# An antibody Fv against a bacterial nucleoside 2-deoxyribosyltransferase

The target was a bacterial nucleoside 2-deoxyribosyltransferase: MAKNKVIYLSGPIMDEHLGEARAWREKAKELLRGEFKLLDPMRRKFEDHQVDSSNEIVEFDLQDIRDADIILVNYNKPSIGTSMEVFYAAHNLGKFVVAFSPFEFKDCSPWMVRYCTKILPSLESSCSYIINHFSSDIDRYE

The starting Fv, numbered sequentially along each chain, was: VH: EVQLVESGGGLVQPGGSLRLSCAASGFTSDLYSDHWVRQAPGKGLEWVARIFTLISLIRYADSVKGRFTISADTSKNTAYLQMNSLRAEDTAVYYCSRSELSLGSALSVWGQGTLVTVSS VL: DIQMTQSPSSLSASVGDRVTITCRASQDDDDDVAWYQQKPGKAPKLLIYSADKLLSGVPSRFSGSRSGTDFTLTISSLQPEDFATYYCQQFENGRITFGQGTKVEIK

This is the structural model for those sequences.
């Protein structure tokens, strides 16, 4: 029985934008259901503030990246954390990195161009690209 | 009111071909997969194929892989199942069904089915 | 393909009885299990999705639950219209697998 590939969901997680951060990750889960296992860093809750250290949050996220085969990146709003995750995943670990962004190629940071395997215009096109590249099934959409 | 209506069933000889259609109406979301499910007389349900056009994803059951082709024409709100190299064991009522992604993989809408008989 | 083992294959019951049907999944990492009712000559009808969530419009006497790889459909007080065949369904590797079915018959 073949195991599904694992996708880590990289993107900004900021208190003032938690609804946006959650919404695209929930949509990704729905789109990719049954094809991939998803690692959503927002699944972790830090109750009673025992993990108010940035170190613990970062180490959990880095472990998810190490466990993933594919990094799916929401680059609609560039962030320091997301950019560092892309660098770590691509440069240090050689992971397959797919980003979606509203910006055209010429407007993307050279760092993102260098380290993303592919940059696409939407979550849906990114999911289609990943499926086409990583599905072990010969029944491809034609 | 949402509805799926199958058509194209009939009698065909072994080795023959048949094309089923599934016409959809009343749906407003593009977050769905279309499925074909069959039921041989007196038997249980057997999933056959799935198409999720939004992300260009197709899957088949091993029993039909290489012989059947699922497709869709979203401009006509219609899914199709092309069945080639038909065998006696393909005799069944064929249902089209739709899964809405908010309900996981659950098949929330079903047609009434079309009978395919493969017999010499 | 991944198999679901559904039991029993049939059962006899009276109106008012509590009925329990079980499916065992081959893997234990997803709550994406559904339950269907099918009457003779009719298409299946969805009852339960995501293991334990009742579809809108389905009577509250139907419920679903999970324990490990075991999934259970319960009818708390069987009604005359509930005599039918019931199927479980899982979804894995992009494919749907049904249980073999449980025929619920009048005693």
């Amino acid at each position: 029985m073949a195991k599904n590939k694992v996708i880590y969901l990289s993107g900004p997680i900021m208190d003032e934008h938690l609804g946006e951060a959650r919404a695209w990750r929930e949509k990704a889960k729905e789109l990719l259901r049954g094809e991939f296992k998803l690692l959503d860093p927002m699944r972790r809750k830090f109750e009673d503030h025992q993990v108010d250290s940035s170190n613990e949050i970062v180490e959990f996220d880095l472990q998810d990246i190490r466990d993933a085969d594919i990094i799916l990146v929401n680059y609609n709003k560039p962030s320091i954390g997301t950019s560092m995750e892309v660098f770590y995943a691509a440069h240090n670990l050689g992971k397959f990195v797919v980003a979606f962004s509203p910006f055209e190629f010429k407007d993307c940071s050279p760092w993102m161009v260098r380290y993303c395997t592919k940059i696409l215009p939407s979550l849906e096109s990114s999911c289609s690209y990943i499926i086409n590249h990583f599905s072990s099934d010969i029944d491809r959409y034609e | 009111e949402v509805q799926l209506v199958e058509s194209g069933g009939g009698l065909v000889q072994p080795g023959g071909s048949l094309r089923l259609s599934c016409a959809a109406s009343g749906f407003t979301s593009d977050l769905y997969s279309d499925h074909w499910v069959r039921q041989a007389p007196g038997k249980g349900l057997e999933w056959v194929a799935r198409i999720f056009t939004l992300i260009s994803l197709i899957r088949y059951a091993d029993s039909v892989k290489g012989r059947f082709t699922i497709s869709a024409d979203t401009s006509k709100n219609t899914a199709y199942l092309q069945m080639n190299s038909l065998r006696a064991e393909d005799t069944a009522v064929y249902y089209c069904s739709r899964s809405e992604l908010s309900l996981g993989s659950a098949l929330s809408v079903w047609g009434q089915g079309t009978l395919v008989t493969v017999s010499s | 393909d991944i198999q679901m083992t559904q039991s029993p294959s049939s059962l006899s019951a009276s109106v008012g009885d509590r009925v329990t049907i079980t499916c065992r999944a081959s893997q234990d990492d997803d709550d994406d299990v559904a339950w269907y009712q099918q009457k003779p000559g009719k298409a299946p009808k969805l009852l339960i999705y995501s293991a334990d969530k009742l579809l809108s419009g389905v009577p509250s006497r139907f419920s679903g639950s999970r324990s490990g790889t075991d999934f259970t459909l319960t009818i708390s007080s069987l009604q005359p219209e509930d005599f039918a065949t019931y199927y479980c369904q899982q979804f894995e590797n992009g494919r749907i697998t049904f249980g073999q079915g449980t025929k619920v018959e009048i005693k």

All structures and binding outcomes here were predicted by computation, not measured.

## The target's loops and charged side chains

The first design carried light-chain D32N+G94V. D32 had grazed target R33, while G94 shared a backbone hydrogen bond with target G34. Computationally, it bound far less favorably than the template, the best design so far. No reliable pose emerged; valine may have crowded the backbone contact, or the lost charge near R33 may have mattered.

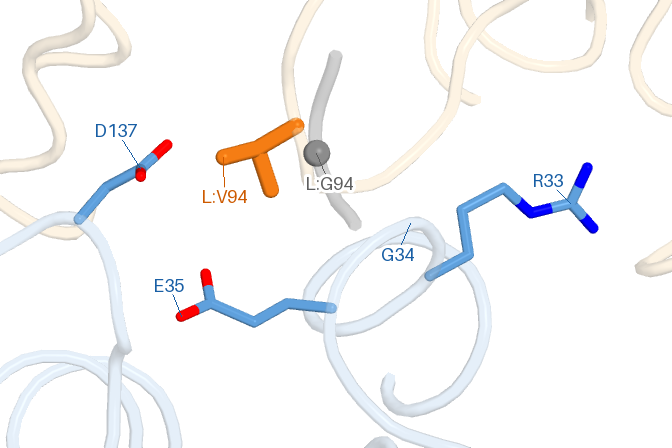
Light-chain G94V near target R33, G34, E35 and D137, with the old side chain gray, the new one orange and target residues blue. Each close-up shows one of several predicted models, with close polar atoms joined by dashes; the discussion ignores those that don't recur across predictions.

Heavy-chain R50D came with light-chain Q27W. R50 had formed a salt bridge with target E35; Q27 had no steady partner. This variant was predicted to bind much less tightly, without a dependable pose. Placing an acid opposite E35 probably turned attraction into repulsion.

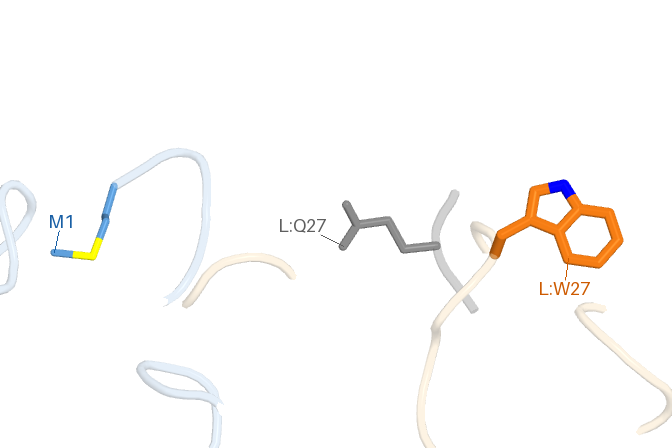
Light-chain Q27W near target M1.

Heavy-chain I58A+G104A changed residues that had brushed target R140 and Y141, and target R33, respectively. Predicted binding strength shrank, and the binder's placement became uncertain. Such faint original contacts did not explain the loss.

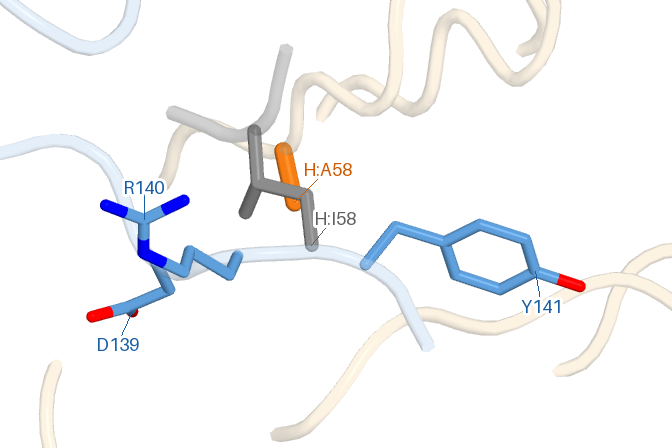
Heavy-chain I58A near target D139, R140 and Y141.

Heavy-chain R59I was paired with light-chain G94K. R59 had made salt bridges with target E35 and D137 and a hydrogen bond to S135; G94 had bonded to target G34. Binding was expected to be far weaker than the template's, and no credible complex formed. Isoleucine could not replace those polar bonds, and lysine may have been too large.

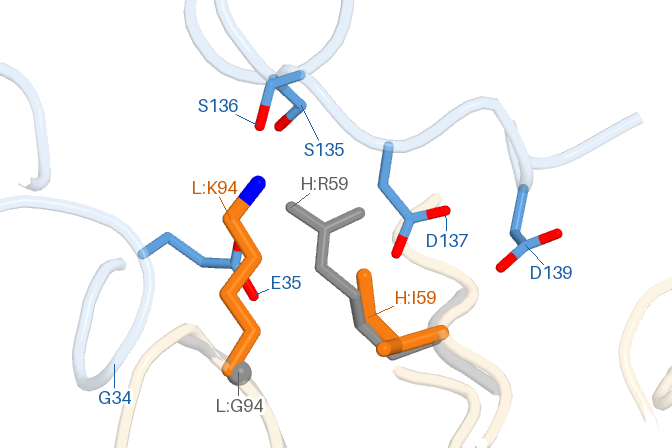
Light-chain G94K and heavy-chain R59I, laid onto the earlier design's pose, near target G34, E35, S135, S136, D137 and D139.

Heavy-chain R59G plus light-chain N93G removed the same arginine and an asparagine that had skimmed target N4 and G34. Modelled binding deteriorated sharply, leaving no settled pose. Losing the charge that faced the target's acids was the likelier cause.

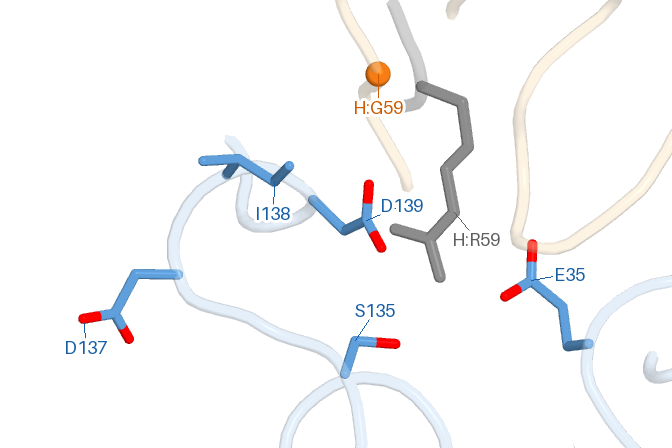
Heavy-chain R59G near target E35, S135, D137, I138 and D139.

Heavy-chain S56Y+R59Y replaced a serine lying just against target S128, together with the bridging arginine. Computationally, this design bound much less favorably and could not be placed reliably. Tyrosine can donate a hydrogen bond but lacks a positive charge, which plausibly mattered at position 59.

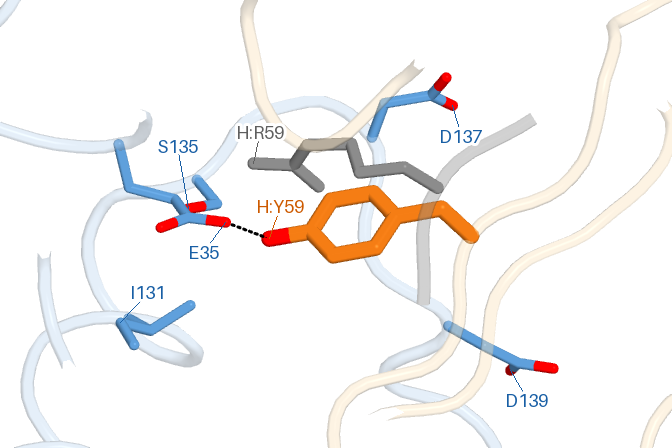
Heavy-chain R59Y near target E35, I131, S135, D137 and D139.

Heavy-chain F52Y accompanied light-chain G94L. F52 had rested on target L31, and G94 against the backbone of target G34. The variant was predicted to bind far less tightly, with no trustworthy pose. Either a hydroxyl beside a nonpolar contact or bulk at position 94 could have been responsible.

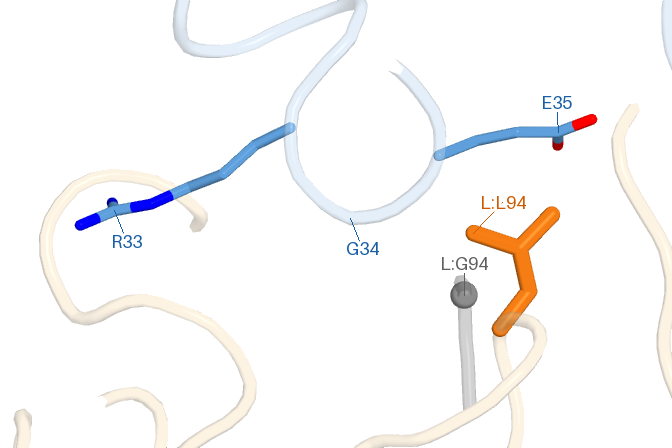
Light-chain G94L near target R33, G34 and E35.

## The helical face and its neighbors

Heavy-chain I55L+L101G altered nonpolar contacts. I55 had lain against target L31, S128 and I131, with a backbone hydrogen bond to S128; L101 had covered target E30 and L31. Predicted binding strength grew, and this design became the template.

L55 retained only target L31, and G101 merely grazed E30 and R33. Heavy-chain L31, however, now met target E30 and L31, and heavy-chain I58 gained a backbone hydrogen bond with target D139. Heavy-chain L54 lost target E124, and R59 its bond to S135. Removing bulk may have let the binder settle differently, though neither mutation was tested alone.

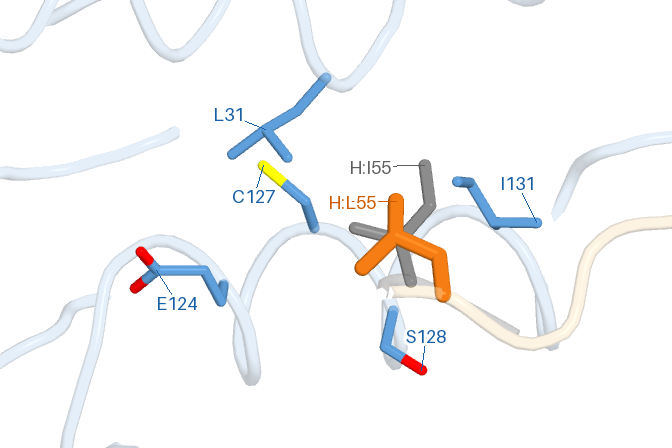
Heavy-chain I55L near target L31, E124, C127, S128 and I131.

Heavy-chain R59H+S102Q followed. In this template R59 had engaged target E35, I138 and the backbone of D137, while S102 hardly reached E30. Binding was expected to be far weaker, and no convincing pose remained. Histidine, shorter and mostly uncharged, probably could not sustain the salt bridge to E35.

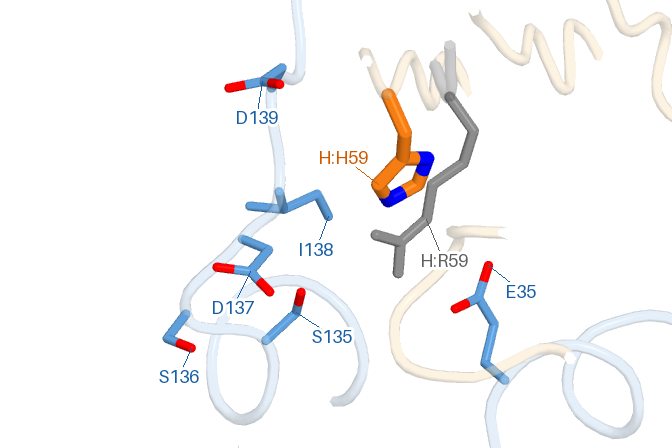
Heavy-chain R59H near target E35, S135, S136, D137, I138 and D139.

Heavy-chain L31I+L57F exchanged leucines that had touched target E30 and L31, and target E35 and I138, respectively. Modelled binding improved, and both mutations entered the template.

I31 added target K27 to its predecessor's contacts, and F57 added I131. Heavy-chain R50 regained its salt bridge with E35, and L55 reached target C127. Fuller packing on the helices seemingly outweighed the loss of bonds from heavy-chain A72 to target Y141 and from light-chain D32 to target R33.

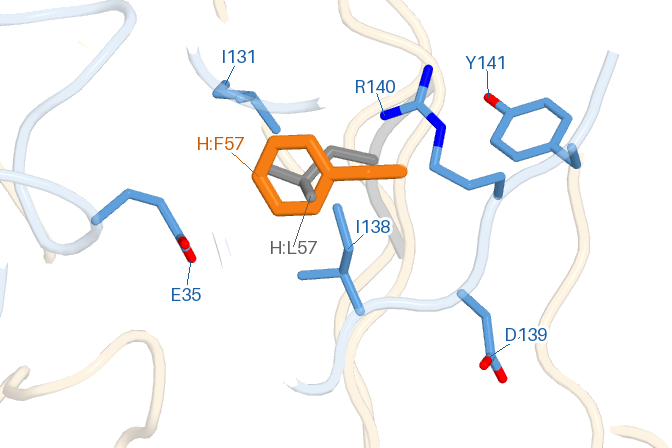
Heavy-chain L57F near target E35, I131, I138, D139, R140 and Y141.

## CDR-H2 and the flanking loops

Heavy-chain L54I was combined with light-chain G94S. L54 had leaned on target E124, and G94 still bonded to target G34. Computationally, the design bound comparably to the template, which was kept.

I54 added target L31, while S94 preserved the backbone bond and hydrogen-bonded to E35. Heavy-chain K65 gained a salt bridge with target D139, but R50 lost its bridge with E35, so the changes may have cancelled. Position 94 evidently had room for a small polar side chain.

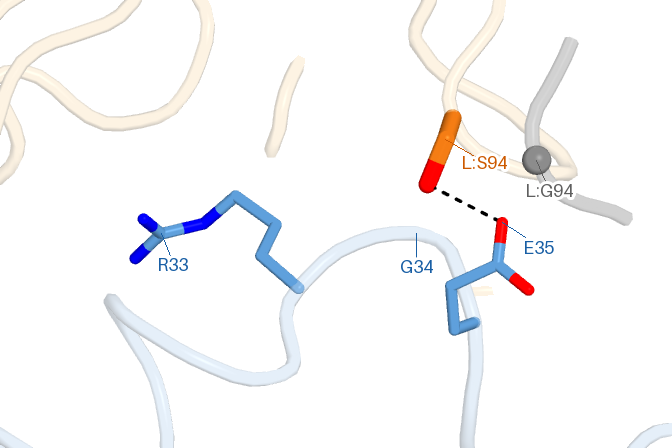
Light-chain G94S near target R33, G34 and E35.

Heavy-chain F57V+S105N replaced the ring that had spanned target E35, I131 and I138, and a serine with no steady contact. This variant was predicted to bind more tightly and became the template.

V57 kept only I131, while N105 hydrogen-bonded to the backbone of target R33. Heavy-chain L55 recovered its backbone bond to target S128 and K65 formed a salt bridge with D139, although F52 slipped off target L31. The new polar bonds may have driven the gain; a ring at position 57 was dispensable in this combination.

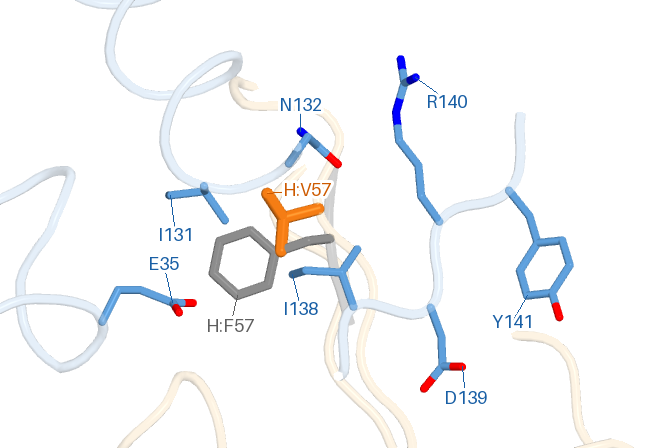
Heavy-chain F57V near target E35, I131, N132, I138, D139, R140 and Y141.

Heavy-chain I58H came with light-chain E92N. I58 had packed against target D139 and Y141 and shared a backbone bond with D139; E92 had hydrogen-bonded to target N4. Predicted binding strength persisted at about the same level, and the template stood.

N92 kept the bond to N4, which apparently needed no charge. H58 only brushed D139, and heavy-chain Y60 and K65 stopped packing there. A new salt bridge from heavy-chain R59 to D139, and the return of F52 to target L31, may have compensated.

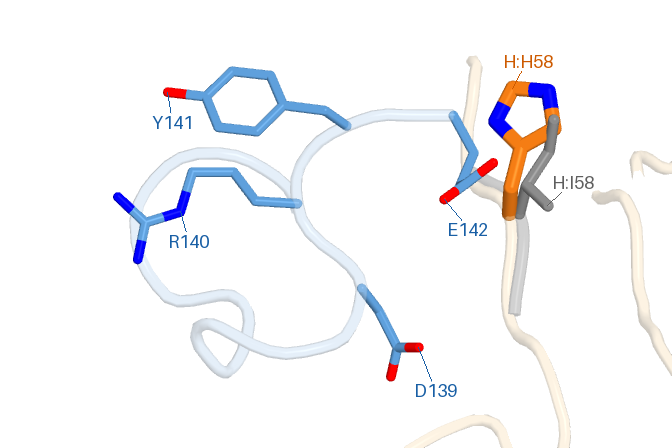
Heavy-chain I58H near target D139, R140, Y141 and E142.

Heavy-chain L55W+R59S changed a leucine seated among target L31, E124, C127 and S128, and the arginine bonded to E35, S135 and D137. Binding was expected to be weaker than the template's.

W55 contacted target L31, C127, S128 and I131 and hydrogen-bonded to L31 and R140, but S59 only skimmed D139. Heavy-chain L54, V57 and Y60 lost their packing on target E124, I131 and D139, respectively. The tryptophan's contacts apparently could not offset these losses and the missing salt bridges.

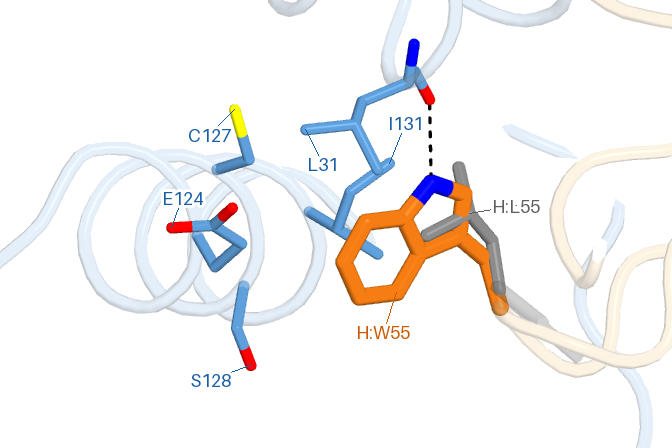
Heavy-chain L55W, with the old binder laid onto the new pose, near target L31, E124, C127, S128 and I131.

Heavy-chain F52K was paired with light-chain S50E. These residues had only light contact with target L31 and R33, respectively. Modelled binding deteriorated greatly, and no pose could be trusted. The contacts offered little explanation, though a charge beside target L31 may have been costly.

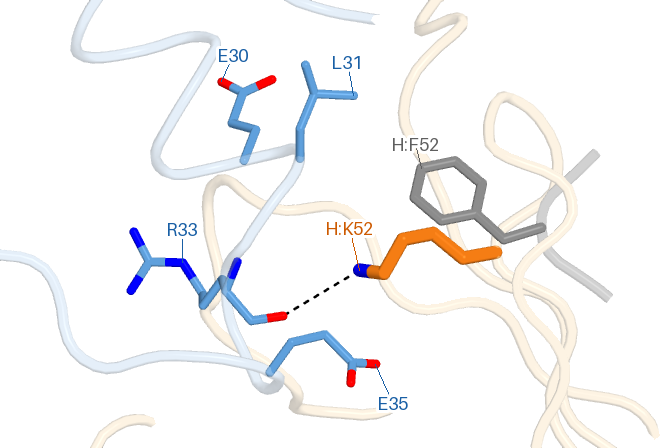
Heavy-chain F52K near target E30, L31, R33 and E35.

## The whole interface

The best design carried heavy-chain L31I+I55L+L57V+L101G+S105N and an unchanged light chain. It was predicted to bind far better than the starting Fv, with moderate confidence in its interface.

Its sequence was: VH: EVQLVESGGGLVQPGGSLRLSCAASGFTSDIYSDHWVRQAPGKGLEWVARIFTLLSVIRYADSVKGRFTISADTSKNTAYLQMNSLRAEDTAVYYCSRSEGSLGNALSVWGQGTLVTVSS VL: DIQMTQSPSSLSASVGDRVTITCRASQDDDDDVAWYQQKPGKAPKLLIYSADKLLSGVPSRFSGSRSGTDFTLTISSLQPEDFATYYCQQFENGRITFGQGTKVEIK

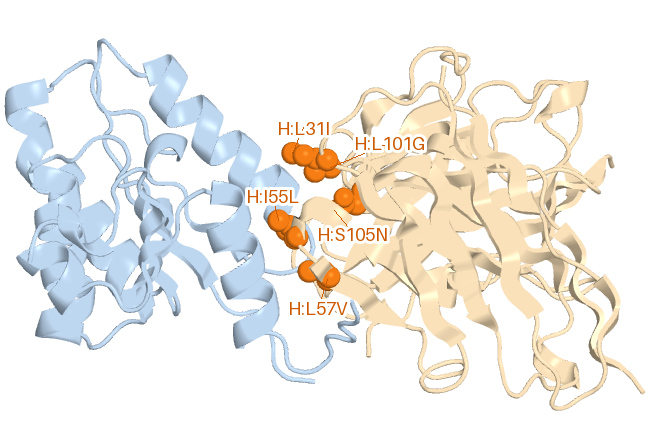
The final complex, with the target pale blue, the binder pale orange and side chains that differ from the start as orange spheres.

The predictions favored positive charge against the target's acidic loops: heavy-chain R50 at E35, R59 at E35 and D137, K65 at D139, and light-chain R95 at D137. Target R33 took acidic partners, light-chain D31 and D32, with heavy-chain N105 bonding to its backbone. The helical face around target L31, C127 and I131 suited medium-sized aliphatic residues at heavy-chain 31, 54, 55 and 57, with glycine at 101. Backbone bonds from heavy-chain I58 to target D139 and from light-chain N93 and G94 to target G34 held the flanking loops.

Because mutations always came in pairs, the cautions remained inferences. The predictions argued against replacing heavy-chain R59, reversing the charge of R50, giving position 52 a polar group, or putting anything larger than serine at light-chain 94.